# Fitting a nanobody to the helical face of a DUF2513 protein

This site asks a binder to cover a hydrophobic patch bordered by charges. The target, a DUF2513 domain-containing protein from the Bacillus subtilis group, offers valine, isoleucine and phenylalanine on its helices, with lysines and acidic residues close by. A nanobody has to shield the former from water without stranding the latter. All structures and outcomes here come from computation, and none from experiment.

Target sequence: MQRDMDLIRKLLIGIVDRDFSSIYNEYSREVIDYHMDLLEQEGYIEYTFKTKSGSTIKGLTWKGHDFLEVIKKDTFWEKIKPELKKHTIPLSFEIIVPFIKEIIARQFSQEK

Starting nanobody: EVQLVESGGGLVQAGGSLRLSCVASGITVSDNFLAWYRQPPGNERDWVATIYAGITVYADSVKGRFTVSRDNAKNTLYLQMNSLEPEDTATYYCWDEFSKIWGQGTLVTVSS

The two are predicted to dock like this:
């Protein structure tokens, strides 16, 4: 199953807003569960409990909140999303955030 | 209307320190993509530092000497400049990437 960075962003927003309605309309449960597992594995979200029959999301971790702040603005997201796809950047905070810093540095060093 | 007003410039000896302020109105500094630029006399405007979503990024020439921060309660962006060199002499500008608005600038003169 391929990683969808738009879905990653939508899930983080949906957890904060406590609203997954548009996500359920657009994505299969299998796809959603896969991306939720990626978010948990990388430490962006936390569960109160998680079992095979059900789960309750506690919320975003501090990493999850910090990452969402970087990607939540649409105008900036449209700039960084192609770069993340092109380079297949790992989702881990310790890799993806420094990569985004390099995008920012390149953008601003070229603007006059 | 978006306005950015810089202050804190002045004359300082090499090796000294100075803190610049950029007071914003019409935008919220915590929600925006803000940068410091500088224009040395007779030269083009150069990027200095950017802050976005708690991420700070610096030009190589100022890394380790300059620090960007913000005070959300005062809606103010700061540039702390330490270990100043004569080459840091410039008019310093605050810039908002989303609104494309410049401040009027504040002059920093570093004497040897």
């Amino acid at each position: 199953m391929q990683r969808d960075m738009d879905l990653i962003r939508k899930l983080l927003i949906g957890i904060v807003d406590r609203d997954f309605s548009s996500i359920y309309n657009e994505y299969s449960r299998e796809v959603i569960d896969y991306h939720m597992d990626l978010l948990e594995q990388e430490g962006y979200i936390e569960y109160t409990f998680k079992t095979k029959s059900g789960s309750t999301i506690k919320g975003l971790t501090w990493k999850g909140h910090d990452f969402l702040e970087v990607i939540k603005k649409d105008t900036f997201w449209e700039k960084i999303k192609p770069e993340l796809k092109k380079h297949t950047i790992p989702l881990s905070f310790e890799i993806i955030v420094p990569f985004i810093k390099e995008i920012i540095a390149r953008q601003f060093s070229q603007e006059k | 209307e978006v306005q950015l007003v810089e202050s804190g410039g002045g004359l300082v000896q090499a090796g000294g320190s100075l803190r610049l302020s950029c007071v914003a109105s019409g935008i919220t500094v915590s929600d925006n993509f803000l940068a410091w630029y500088r224009q040395p006399p007779g030269n083009e405007r150069d990027w200095v530092a950017t802050i976005y979503a708690g991420i700070t990024v610096y030009a190589d020439s100022v890394k380790g000497r300059f620090t960007v921060s913000r005070d959300n309660a005062k809606n103010t962006l700061y540039l702390q400049m330490n270990s100043l060199e004569p080459e840091d002499t410039a008019t310093y500008y605050c810039w908002d990437e989303f609104s494309k608005i410049w401040g009027q600038g504040t002059l920093v003169t570093v004497s040897s």

Residues are numbered sequentially along each chain, not by an antibody convention. Every edit is to the nanobody, and each mutant is made from and compared with the best design so far.

## CDR1 and CDR2 against the helices

A35S, in CDR1, is predicted to impair binding greatly. The alanine's methyl group rests on target F108, whereas the serine mutant cannot be placed with confidence. A hydroxyl beside that ring probably gives up water without finding a partner.

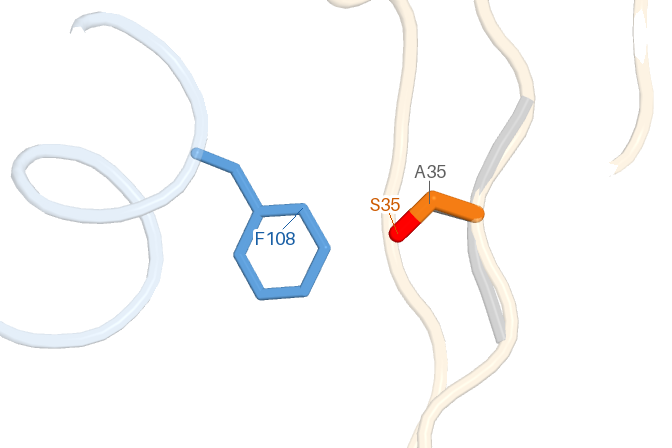
A35S laid onto the earlier pose beside target F108, with the old side chain gray, the new one orange and target residues blue. Dashes in these pictures mark polar contacts in a single prediction; the description keeps to bonds found in a majority of the models.

With Y52K, in CDR2, predicted binding is much weaker. The tyrosine lies against target V70, K73 and F76 and hydrogen-bonds to the V70 backbone. The mutant has no reliable pose, perhaps because lysine lacks the flat ring and brings positive charge near target K73.

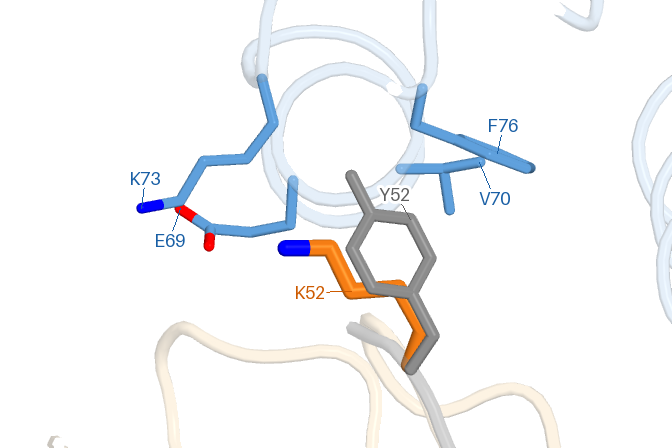
Y52K laid onto the earlier pose, with target E69, V70, K73 and F76.

The F33V+Y52F mutant is far less likely to bind, by the model. Binder F33, in CDR1, touches target F76, I104 and F108. Valine shrinks that side chain, while phenylalanine at 52 removes the hydroxyl. The placement becomes uncertain, and the two effects cannot be separated.

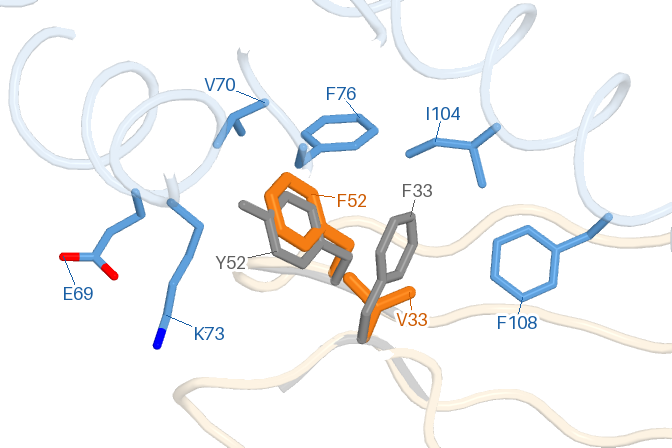
F33V+Y52F laid onto the earlier pose, with target E69, V70, K73, F76, I104 and F108.

For Y52F+E97I, the predicted effect is negative. Binder E97, in CDR3, forms a salt bridge with target K79 and a hydrogen bond with Q107, and isoleucine can make neither. No dependable pose emerges. Both Y52F mutants fare poorly, which suggests a role for the hydroxyl, although neither isolates it.

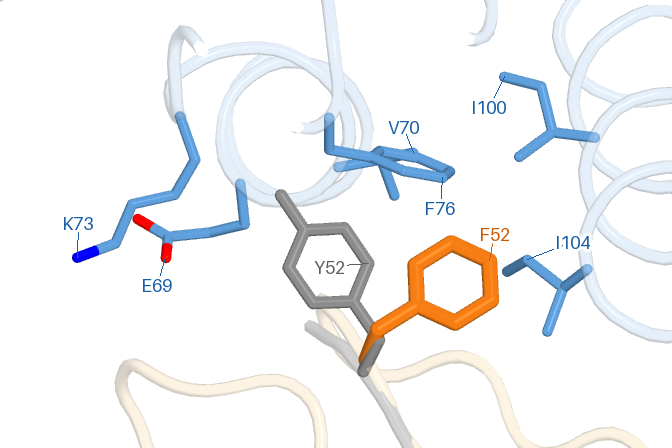
Y52F laid onto the earlier pose, with target E69, V70, K73, F76, I100 and I104.

D31N, in CDR1, is predicted to be very harmful. The aspartate has a backbone hydrogen bond with target K73, which asparagine should be able to keep, yet the mutant's position is unresolved. That contact does not explain the result, though lost attraction to the lysine might.

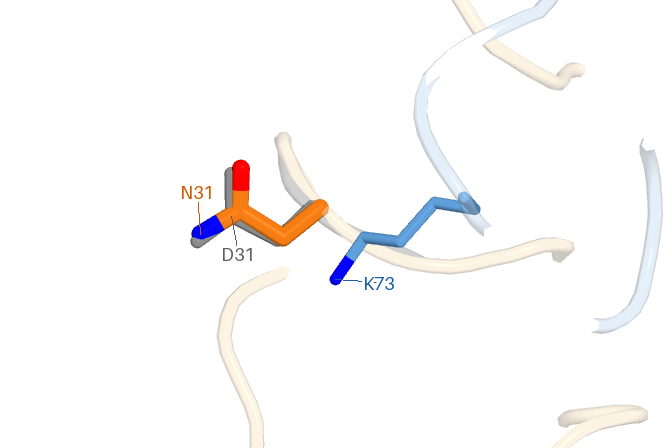
D31N laid onto the earlier pose beside target K73.

## CDR3 and CDR2 around the hydrophobic patch

E97W is predicted to improve binding, and it is carried forward. The glutamate pairs with target K79 and Q107 and touches F108, but also sits near the like charge of E111. Tryptophan gives up the polar bonds and spreads across target T75, F76, K79 and F108. Broader burial and relief of repulsion plausibly outweigh the salt bridge.

The surroundings shift too. Binder W95 now meets target F108 and E111, and framework Y37 moves from F108 to E111. Binder Y52 loses its hydrogen bond to target V70, and A53 its contact there, so that bond appears dispensable in this setting.

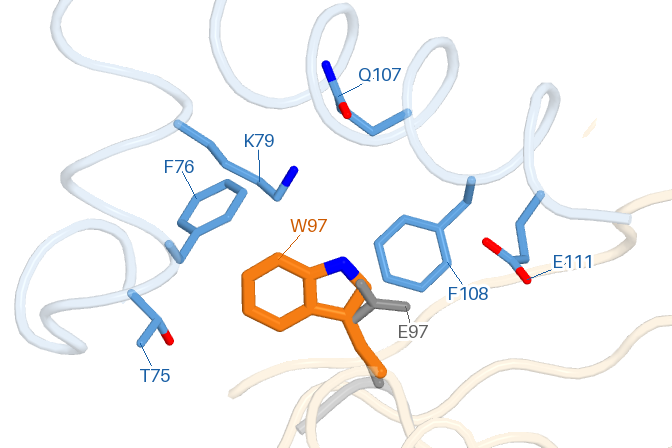
E97W with target T75, F76, K79, Q107, F108 and E111.

Predicted binding is far weaker with V57N. This CDR2 valine nestles against target K101, I104 and A105, a largely nonpolar surface if the lysine's carbon chain is included. An amide is probably costly to bury there, and the model finds no settled arrangement.

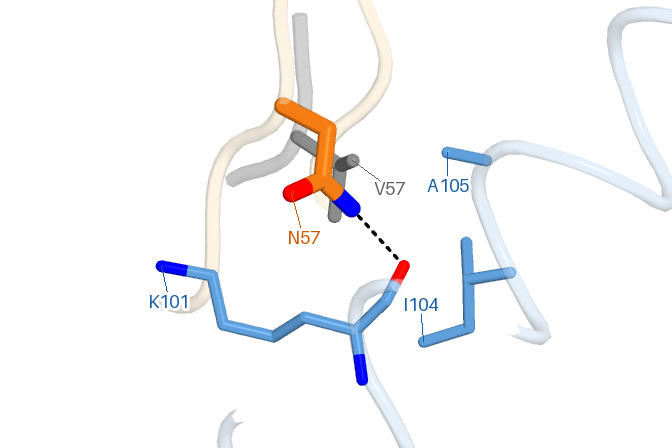
V57N with target K101, I104 and A105.

Y52D+W95I is predicted to impair binding severely. Binder Y52 now touches target V70 and K73, while W95, in CDR3, covers F108 and E111. Two large rings give way to smaller side chains, one of them charged, and the pose is no longer trustworthy. Either edit could be responsible.

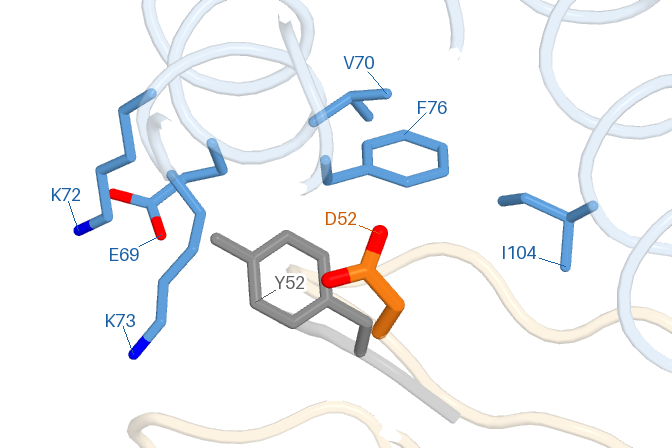
Y52D laid onto the earlier pose, with target E69, V70, K72, K73, F76 and I104.

The predicted effect of W97G is strongly negative. Glycine leaves no side chain to span target T75, F76, K79 and F108, and the mutant cannot be positioned reliably. This supports the idea that the tryptophan contributes surface of its own, beyond removing a charge.

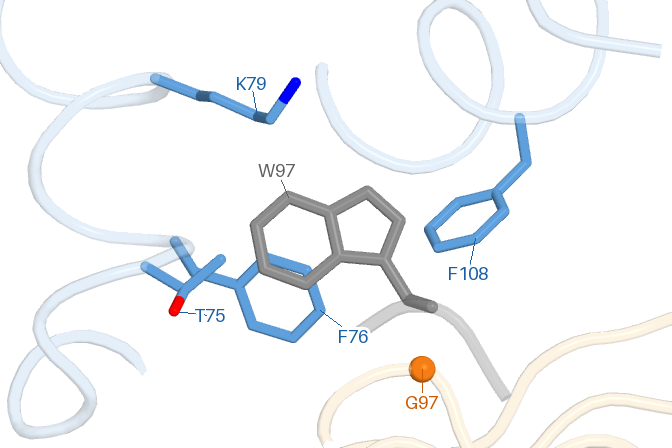
W97G with target T75, F76, K79 and F108.

W95E makes the nanobody much less likely to bind, by the model. A ring lying on target F108 and E111 becomes a carboxylate, which would be expected to cover the first poorly and repel the second. The modelled complex is uncertain.

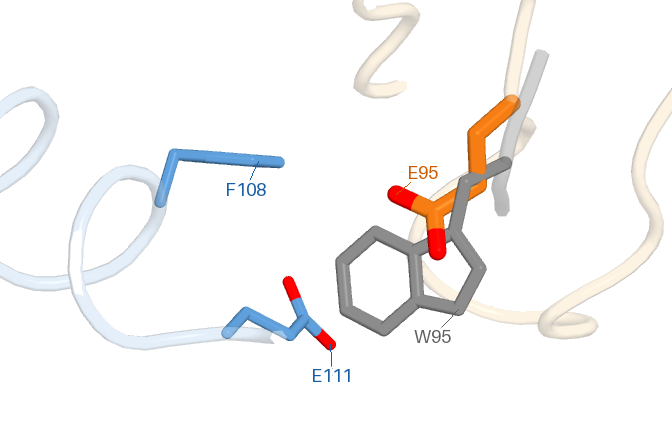
W95E with target F108 and E111.

G54T+I55L, in CDR2, is predicted to be helpful, and both edits are kept. Threonine reaches target D66, where glycine has no steady contact, and leucine preserves the isoleucine's contacts with V70 and K101. Binder Y52 regains its hydrogen bond to the V70 backbone, A53 returns to V70, and Y37 touches target F108 again. The loop may be seated better, but neither edit can claim the gain alone.

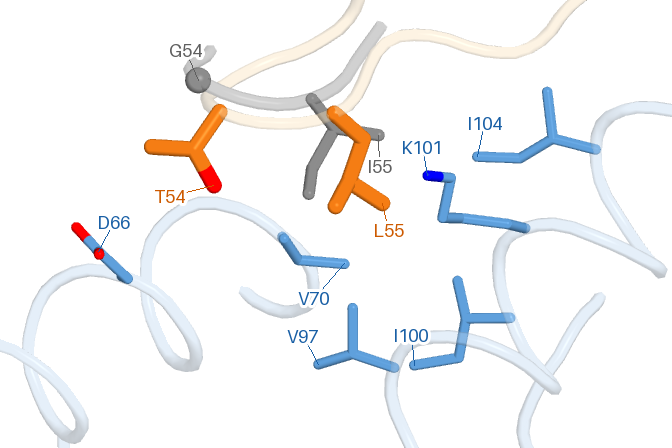
G54T+I55L with target D66, V70, V97, I100, K101 and I104.

## The surface around target I104 and F108, and its rim

With T50S+A53V, both in CDR2, predicted binding is much weaker. Serine at 50 keeps target F108 but loses I104, consistent with the missing methyl group. Valine at 53 keeps target E69 but loses V70. Hydrogen bonds from binder Y52 to target V70 and from T56 to K101 also vanish, suggesting that the pair unseats the loop.

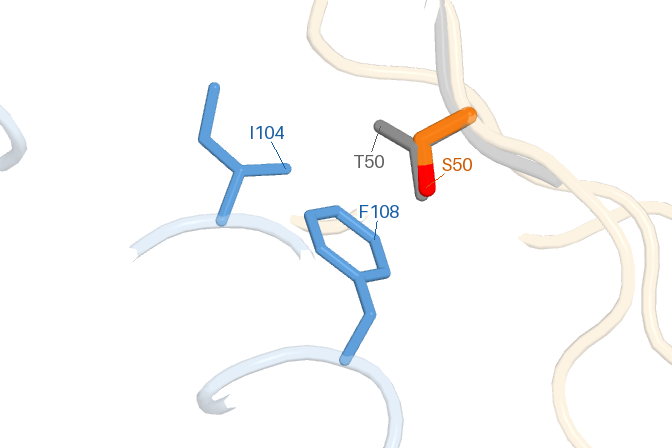
T50S with target I104 and F108.

A35W is predicted to be highly harmful. The alanine already reaches target F108, so there is probably no room for an indole, and no credible pose results. Together with the serine mutant, this points to a small, nonpolar slot.

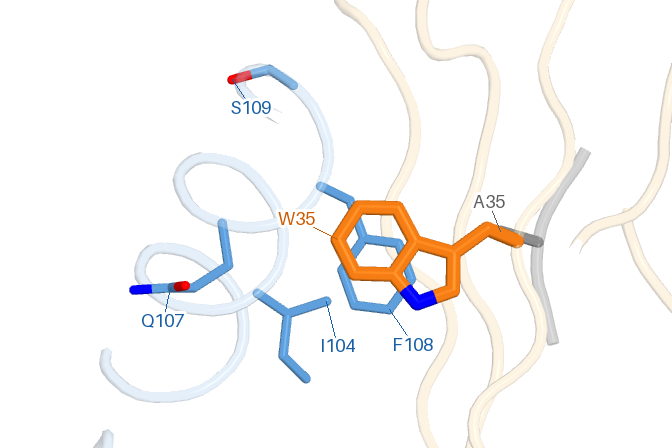
A35W laid onto the earlier pose, with target I104, Q107, F108 and S109.

For F33A, the predicted effect is positive, and the mutant becomes the best design so far. The phenylalanine contacts target F76, I104 and F108, while alanine only grazes F108. Binder Y37 also loses its packing against F108. These losses do not explain the gain. One possibility is less crowding beside binder W97, which shares F76 and F108 and is absent from the earlier F33V+Y52F mutant.

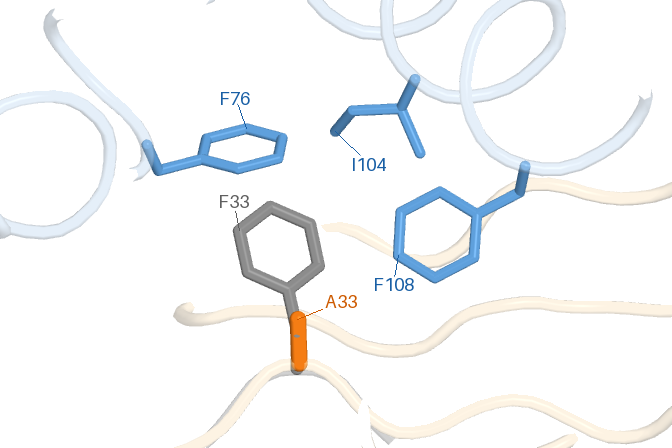
F33A with target F76, I104 and F108.

T50N is predicted to impair binding sharply. Threonine fits against target I104 and F108, but the asparagine mutant has no well-defined placement. Like serine, asparagine lacks the methyl branch that seems to suit this nonpolar spot.

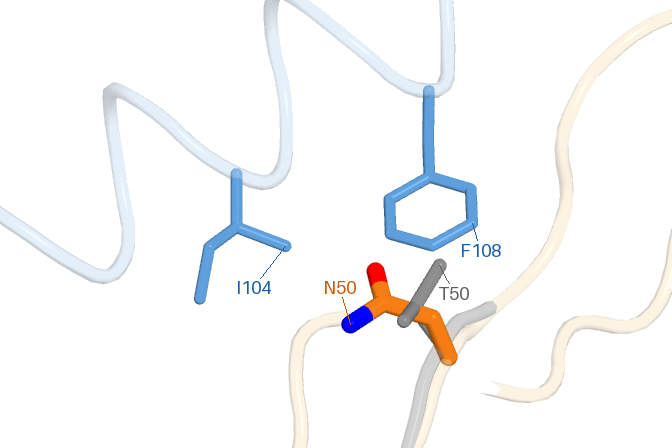
T50N with target I104 and F108.

The A35I+F98D mutant is far less likely to bind, by the model. Isoleucine at 35 still touches target F108. In CDR3, F98 rests on target T75, and its replacement hydrogen-bonds to T75 and forms a salt bridge with K73. However, binder R45 and T56 lose backbone hydrogen bonds with target K112 and K101, and W97 leaves T75. Crowding at 35 or the new charge may shift the nanobody, at a cost the new bonds do not repay.

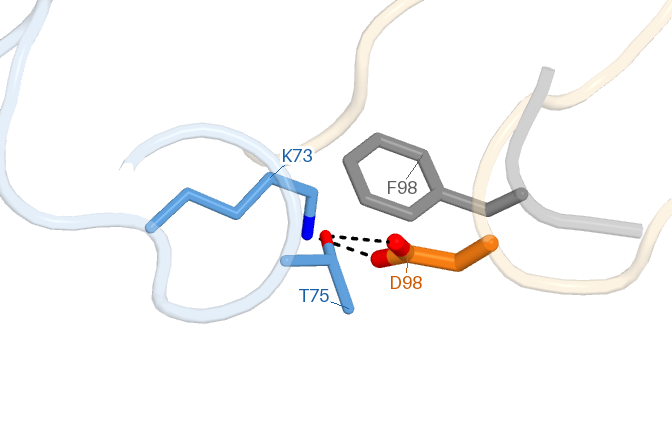
F98D with target K73 and T75.

## What this target wants

The best design overall carries F33A+G54T+I55L+E97W. Its predicted binding is far stronger than that of the start, and its interface is modelled with confidence.

Final nanobody: EVQLVESGGGLVQAGGSLRLSCVASGITVSDNALAWYRQPPGNERDWVATIYATLTVYADSVKGRFTVSRDNAKNTLYLQMNSLEPEDTATYYCWDWFSKIWGQGTLVTVSS

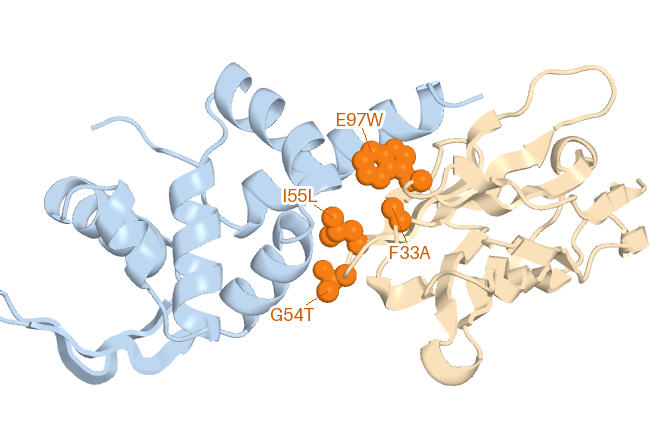
The final complex, with the target pale blue, the binder pale orange and side chains that differ from the start shown as orange spheres.

The predictions favor a close, mostly nonpolar fit around target F108, which binder A35, W47, T50, W95 and W97 surround. They favor large aromatics at binder 95 and 97, a small nonpolar residue at 35, and methyl-bearing T50 and V57 against target I104. With W97 present, alanine is preferred to phenylalanine at 33.

Against target V70, the model favors tyrosine at binder 52, supported by A53 and the T54/L55 pair, although the contact between T54 and target D66 does not persist in the final complex. Polar contacts sit at the rim, where binder D31 meets target K73, T56 meets K101, and framework R45 and D46 meet K112. Of these, only position 31 is tested, and aspartate is preferred to asparagine.

The predictions argue against polar replacements at binder 35 and 57, asparagine at 50, charge at 52 or 95, bulk at 35, and stripping the ring from 97. An added salt bridge or a longer list of contacts does not by itself mean stronger predicted binding.